The binder covers a surface of a Rieske domain-containing protein where strands bearing acidic side chains lie beside loops that present histidines, small nonpolar residues and exposed backbone.

Target sequence: MGEMVKVAQKKDVAQSKGVAVEAGGRKVALFNVGGKYYAIDDECTHAGGSLSEGELDGHTVTCPWHGAEFDVQTGQVVGAPADVDVKGYKVVVDGEDIKIEV

Starting sequence of the 83-residue minibinder: DLELLYRKLSKREKRELRRQARRLKREKRRTYDRMKRLMGVPPGQAMTPEDWEKFEIKYPDIYAYYMRLVHRQQFVRRVLRNQ

Structure prediction before any mutation:
């Protein structure tokens, strides 16, 4: 059981957008998909691009560097050139606050 | 074609774009696997940032082709999202 850390407010994360946040010394990408919030490691496992800067299509984010694709719900790789999943994080919305379990 | 982003597509046209998106995803994977082989990167390992930089210099045509697949895939997805 990890620690819940406030990382953002709902207003900070636009629909179909991601932001980079810091939680427990880790850089985490936080996404808003249909009013639900998902969190995964921000660093793409293949080459280190920032996933929060990637284009979101449904639940799939594409790394801006070389097009690696991840499912933001789970952190699973869904497209080349990545071969290793990123870590997914539990997200809890508490009023207007978004918290991540680290 | 940029006009596809704004035009309403038929069901047939949307089906064709979805098939194209699937083909692009497969070709992207196939091309990346070839790129790894050309650089001597073993199966199961990813190209490092240094590998990508060297690849672009050594095989610029294959690199450009790969990036066109990435950009085309994103474009097709944007068109479908706008429907």
């Amino acid at each position: 059981m990890g620690e819940m850390v406030k990382v953002a407010q709902k207003k900070d994360v636009a629909q179909s957008k991601g932001v980079a946040v810091e939680a427990g010394g880790r850089k985490v990408a936080l996404f808003n998909v249909g009013g639900k919030y998902y969190a995964i490691d921000d660093e793409c496992t293949h080459a280190g691009g920032s996933l929060s800067e990637g284009e979101l299509d449904g639940h799939t984010v594409t790394c801006p560097w070389h097009g690696a694709e991840f499912d933001v719900q789970t952190g699973q790789v869904v497209g080349a050139p990545a071969d290793v999943d990123v870590k997914g994080y539990k997200v809890v919305v508490d009023g207007e606050d978004i918290k991540i379990e680290v | 074609d940029l006009e596809l982003l704004y035009r309403k597509l038929s069901k047939r046209e949307k089906r064709e774009l979805r098939r194209q998106a699937r083909r692009l995803k497969r070709e992207k994977r196939r091309t990346y696997d070839r790129m790894k082989r050309l650089m001597g990167v073993p199966p199961g390992q990813a190209m490092t940032p240094e590998d990508w930089e060297k690849f672009e210099i050594k095989y610029p045509d294959i690199y450009a082709y790969y990036m066109r697949l990435v950009h085309r895939q994103q474009f097709v997805r944007r068109v479908l999202r706008n429907q």

All structures and binding outcomes here are computed from modelled interfaces, not measured. Initially, binder helix 2 lies along the target loop from Val78 to Asp83, helix 3 meets target His46 and Ala47, and helix 4 faces target Glu55, Asp57 and Glu69. Each variant is compared with the parent sequence, the best design up to that point. Residues belong to the binder unless labelled as the target's.

## Variant 1

Arg29 to Met with Tyr66 to His decreases predicted affinity. In the parent, Arg29 forms a salt bridge with target Asp83, and Tyr66 hydrogen-bonds to the backbone of target His66. The variant has no reliable modelled placement, and the two effects cannot be separated.

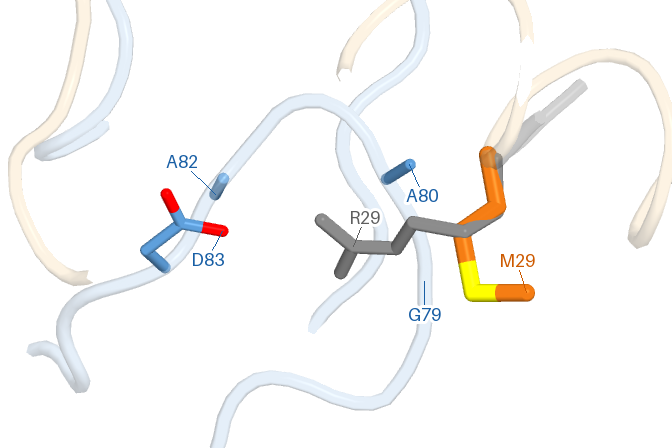
Arg29 to Met beside target Gly79, Ala80, Ala82 and Asp83, with the old side chain gray, the new one orange and target residues blue. Only one of the repeated predictions is pictured each time, with dashes for its possible hydrogen bonds; a bond that most other predictions lack is treated as absent in the text.

## Variant 2

Pro49 to Lys with Arg77 to Lys leaves predicted affinity about the same, so the parent stays. Position 49 trades contact with target Ala47 for target Trp65. On helix 4, Lys77 loses arginine's hydrogen bond to target Thr62 but keeps the salt bridge to target Glu69, suggesting that charge matters more.

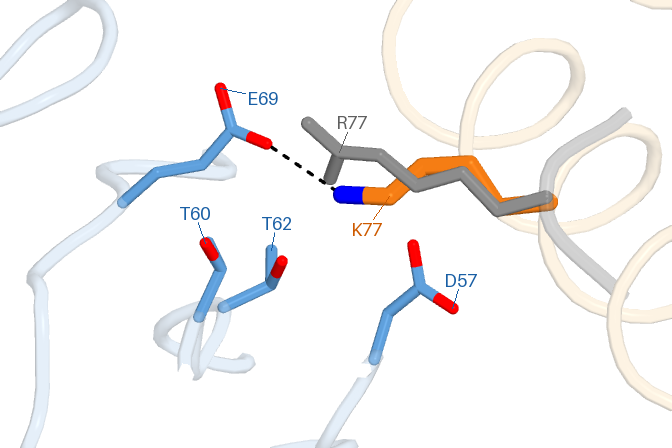
Arg77 to Lys near target Asp57, Thr62 and Glu69.

## Variant 3

Met47 to Gln with Met67 to Ala is strongly disfavored by the calculation. Loop residue Met47 only grazes target His46, as helix 4 residue Met67 does target Trp65 and His66. These light contacts do not explain the result, and the variant cannot be placed reliably. The methionines may support the binder's own fold.

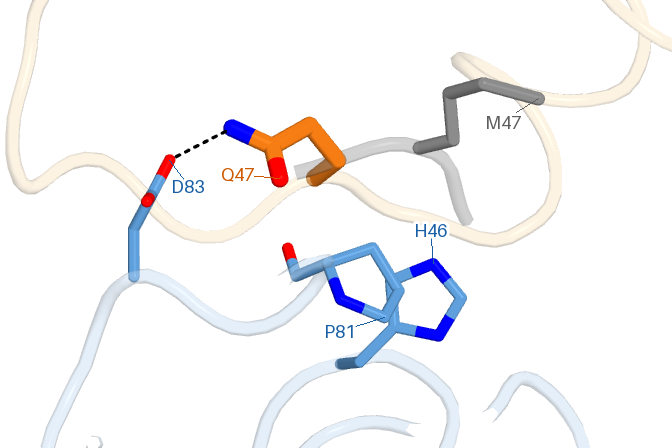
Met47 to Gln near target His46, Pro81 and Asp83.

## Variant 4

With Arg29 to Lys and Val70 to Ser, predicted affinity falls sharply. Parent Arg29 contacts target Ala80 and Asp83, while Val70 rests against target His66 and Gly67. Lysine preserves the charge, whereas serine gives up nonpolar surface, but with no dependable model of this complex the cause is unresolved.

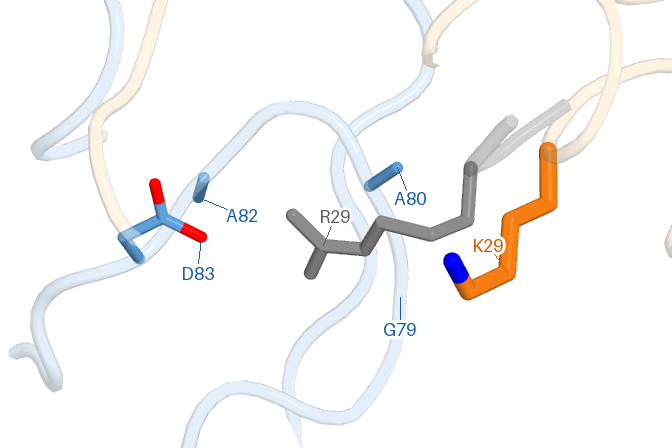
Arg29 to Lys beside target Ala80, Ala82 and Asp83.

## Variant 5

Gln74 to Leu increases predicted affinity and is carried forward. On helix 4, glutamine scarcely reaches target Glu55 and Thr62, whereas leucine packs against both. Even these polar residues offer carbon surface, which a branched nonpolar side chain probably covers better.

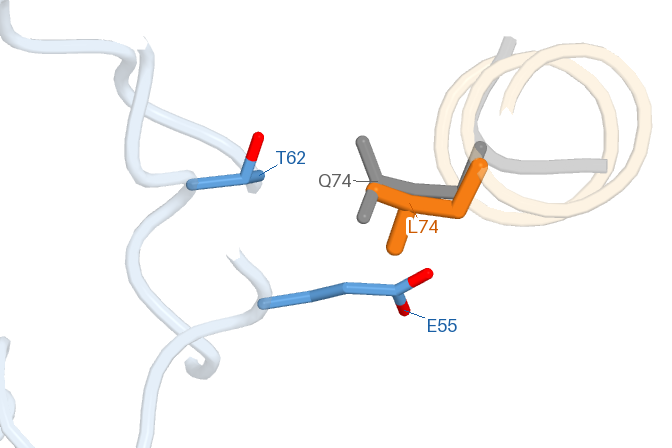
Gln74 to Leu with target Glu55 and Thr62.

## Variant 6

Gln20 to Glu with Ala46 to Asp is favored by the calculation, and both mutations enter the parent sequence. Position 20 has no stable target contact in either form. Loop residue Ala46 makes only glancing contact, but Asp46 sits against target His46, Ala82 and Asp83 and hydrogen-bonds to the backbone of target Asp83 and Val84. These bonds plausibly outweigh repulsion from target Asp83 and a lost hydrogen bond between Trp52 and target His46.

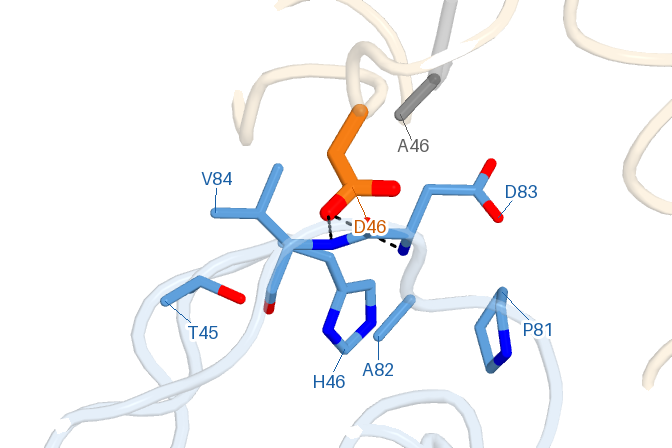
Ala46 to Asp among target His46, Ala82, Asp83 and Val84.

## Variant 7

Asp46 to Gln with Arg77 to Thr greatly decreases predicted affinity. Gln46 keeps the backbone hydrogen bond to target Asp83 but loses the one to target Val84. Short, neutral Thr77 gives up the bonds to target Thr62 and Glu69. Either site could account for the decrease.

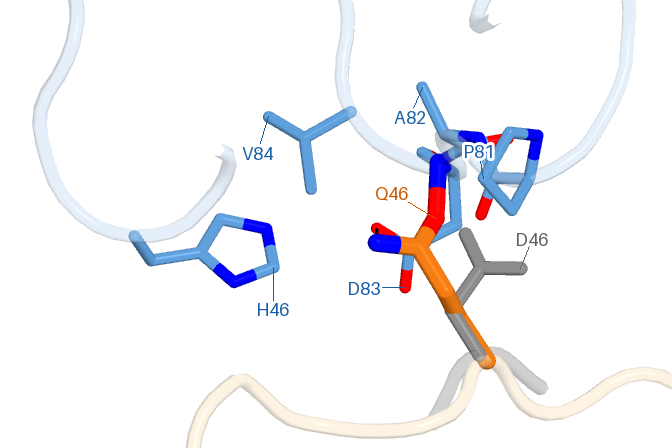
Asp46 to Gln near target Ala82, Asp83 and Val84, with the old binder superimposed on the new pose.

## Variant 8

Gln73 to Asp alone causes a large drop in predicted affinity. Glutamine on helix 4 hydrogen-bonds to target Glu69. Aspartate cannot donate that bond and puts a negative charge beside the same carboxylate, probably turning attraction into repulsion.

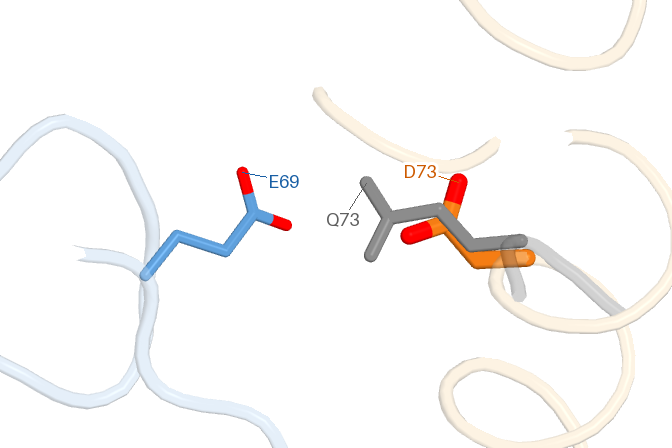
Gln73 to Asp beside target Glu69.

## Variant 9

Leu74 to Met is disfavored by the calculation. Leucine's packing against target Glu55 and Thr62 shrinks to a marginal contact with the glutamate, and Arg77 and Arg81 no longer pack against target Asp57. Both side chains are nonpolar, so shape appears to matter too.

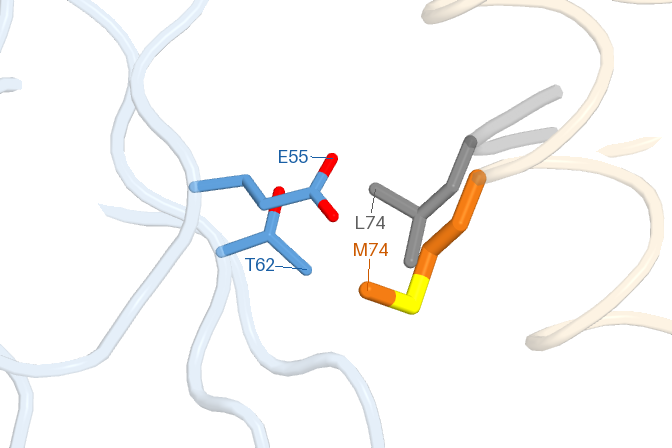
Leu74 to Met with target Glu55 and Thr62.

## Variant 10

Gln45 to Glu with Tyr66 to Met raises predicted affinity, and both are retained. Loop position 45 stays at the fringe of the interface. Met66 lacks tyrosine's backbone hydrogen bond to target His66 and only brushes target Pro81. Elsewhere, Tyr32 gains packing with target Ala82 and Asp46 with target Val84, but other contacts are lost, so the gain has no clear structural explanation.

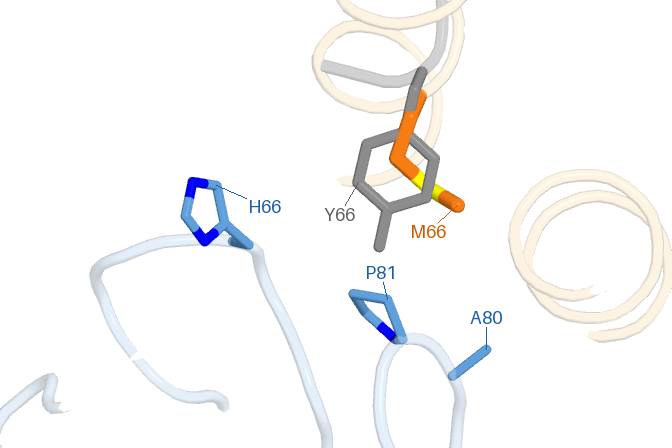
Tyr66 to Met near target His66, Ala80 and Pro81.

## Variant 11

Gly44 to Lys with Trp52 to Asn lowers predicted affinity. Loop position 44 remains peripheral. On helix 3, Trp52 covers target His66 and Pro81, whereas Asn52 hydrogen-bonds to target His46 instead. A small polar group may be a poor substitute for the broad ring, although this mutation is not tested alone.

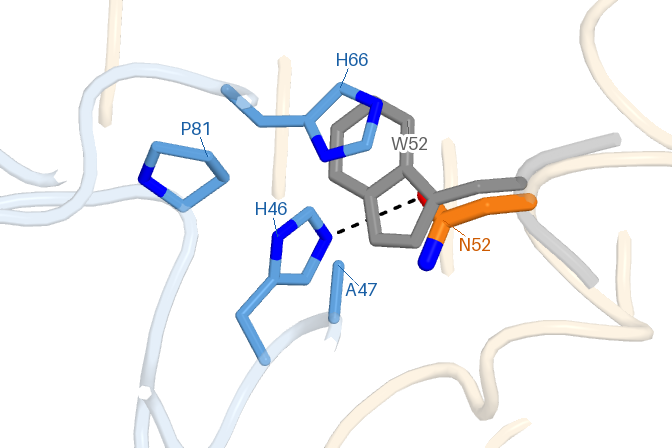
Trp52 to Asn among target His46, His66 and Pro81.

## Variant 12

Glu45 to Lys with Leu74 to Tyr is heavily disfavored by the calculation. Position 45 makes little contact with either charge. Tyr74 hydrogen-bonds to target Glu55 but leaves target Thr62, and Arg78 loses its salt bridge to that glutamate. The bulky ring may be displacing a useful neighbor.

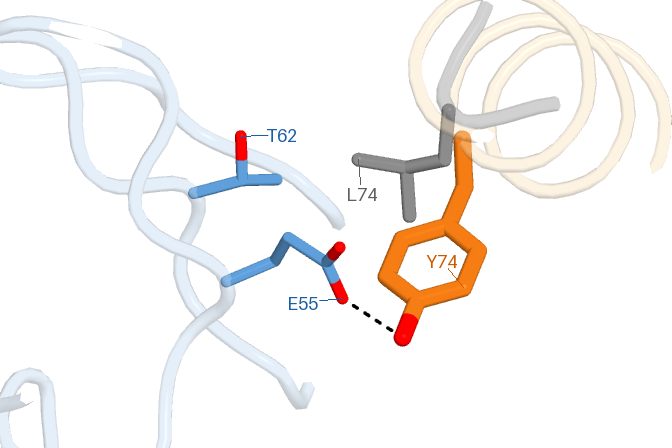
Leu74 to Tyr with target Glu55 and Thr62.

## Variant 13

Combining Val70 to Phe with Arg77 to Ser sharply reduces predicted affinity, and no trustworthy binding arrangement emerges. Parent Val70 lies against target Gly67, where phenylalanine may not fit, and serine cannot reproduce the salt bridge from Arg77 to target Glu69. Both explanations are tentative.

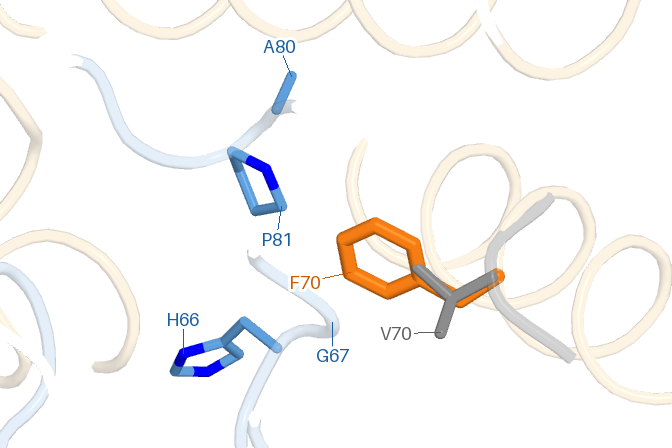
Val70 to Phe near target His66 and Gly67, with the variant superimposed on the parent's pose.

## Variant 14

Arg77 to Gln by itself greatly decreases predicted affinity. Arginine engages target Asp57, Thr62 and Glu69, while glutamine only skims the last two. Arg81 also loses its salt bridge to target Asp57. A new bridge from Lys25 to target Glu69 apparently cannot replace a positive charge at position 77.

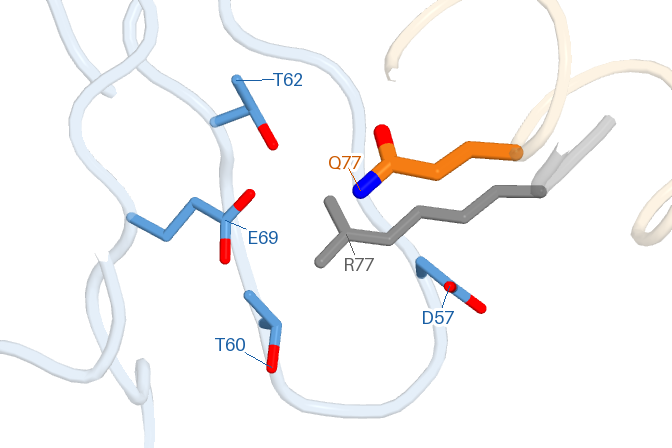
Arg77 to Gln near target Asp57, Thr62 and Glu69.

## Variant 15

With Lys25 to Glu and Tyr63 to Asp, predicted affinity is much lower. On helix 2, position 25 switches its backbone hydrogen bond from target Val78 to target Ala80 and brings negative charge near target Glu69, which loses its bond to binder Gln73. Asp63 gives up tyrosine's faint contact with target His66. Repulsion is a plausible cause, but either mutation may contribute.

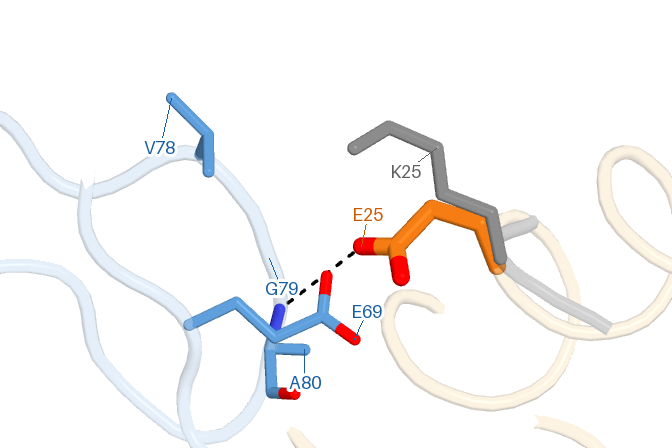
Lys25 to Glu beside target Glu69, Val78, Gly79 and Ala80.

## Variant 16

Asp46 to Ser with Met47 to Phe is disfavored by the calculation. Serine retains the backbone hydrogen bonds to target Asp83 and Val84, but loses a hydrogen bond to target Thr45 and much of aspartate's packing. Phe47, like methionine, hardly meets target His46. Backbone bonds alone may be insufficient at position 46, though an effect of Phe47 is not excluded.

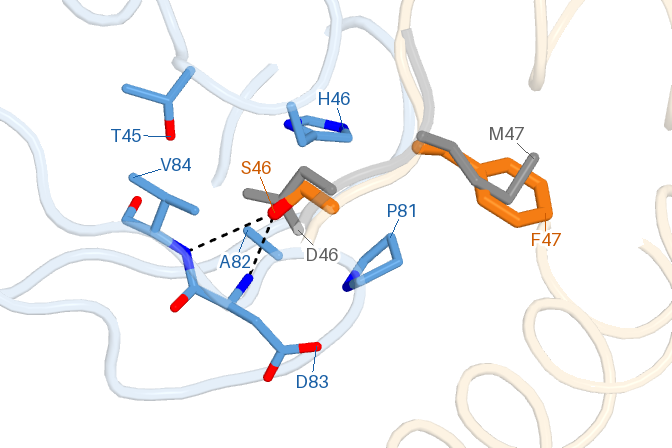
Asp46 to Ser and Met47 to Phe near target Thr45, His46, Asp83 and Val84.

## Variant 17

Arg77 to His decreases predicted affinity. Shorter and mostly uncharged, histidine replaces arginine's bonds with slight contacts to target Asp57 and Glu69, while Gln73 and Arg81 also lose bonds to these acids. This again suggests a need for reach and charge. The contacts do not show why histidine costs less than glutamine.

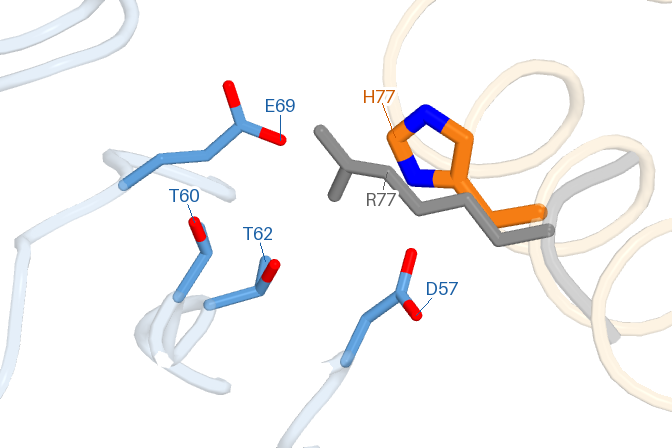
Arg77 to His near target Asp57, Thr62 and Glu69.

## Variant 18

Changing Asp46 to Pro lowers predicted affinity. Proline still rests against target His46 and Val84 but makes none of aspartate's hydrogen bonds to target Thr45, Asp83 and Val84. This single mutation supports a role for those bonds, although proline may also constrain the binder loop.

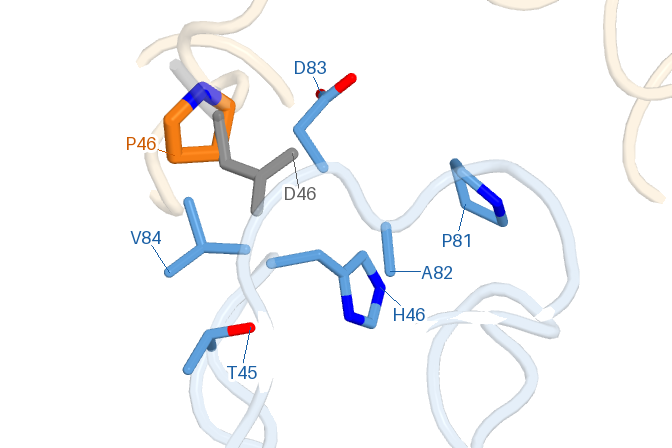
Asp46 to Pro among target Thr45, His46, Asp83 and Val84.

## Final design

The best design overall is variant 10, which carries Gln20 to Glu, Gln45 to Glu, Ala46 to Asp, Tyr66 to Met and Gln74 to Leu. Its predicted affinity is far above that of the starting sequence, and its interface is modelled with confidence.

Final sequence: DLELLYRKLSKREKRELRREARRLKREKRRTYDRMKRLMGVPPGEDMTPEDWEKFEIKYPDIYAYMMRLVHRQLFVRRVLRNQ

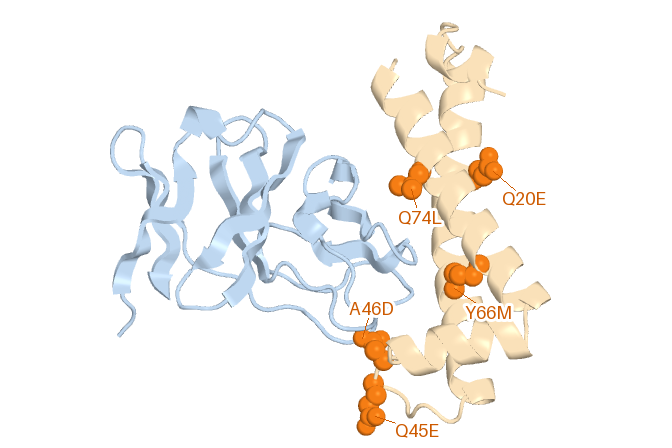
The final complex, with the target pale blue, the binder pale orange and side chains that differ from the start as orange spheres.

## What the predictions favor

Against the target's acidic strands, the predictions favor a long, positive side chain at position 77, either arginine or apparently lysine, with Arg78 and Arg81 adding salt bridges. They also favor a neutral hydrogen-bond donor at 73 and branched, nonpolar leucine at 74.

Against the target's loops, they favor aspartate at 46, which combines packing with hydrogen bonds to the target backbone. Paired mutations suggest, less firmly, keeping aromatic Trp52, compact Val70, positive Lys25 and Arg29, and the methionines at 47 and 67. Lys28, Tyr32 and Lys36 also line the modelled interface but are untested.

The calculation argues against acidic residues near target Glu69, neutral residues at 77, longer or bulkier replacements for Leu74, and substitutions at 46 that sacrifice its hydrogen bonds.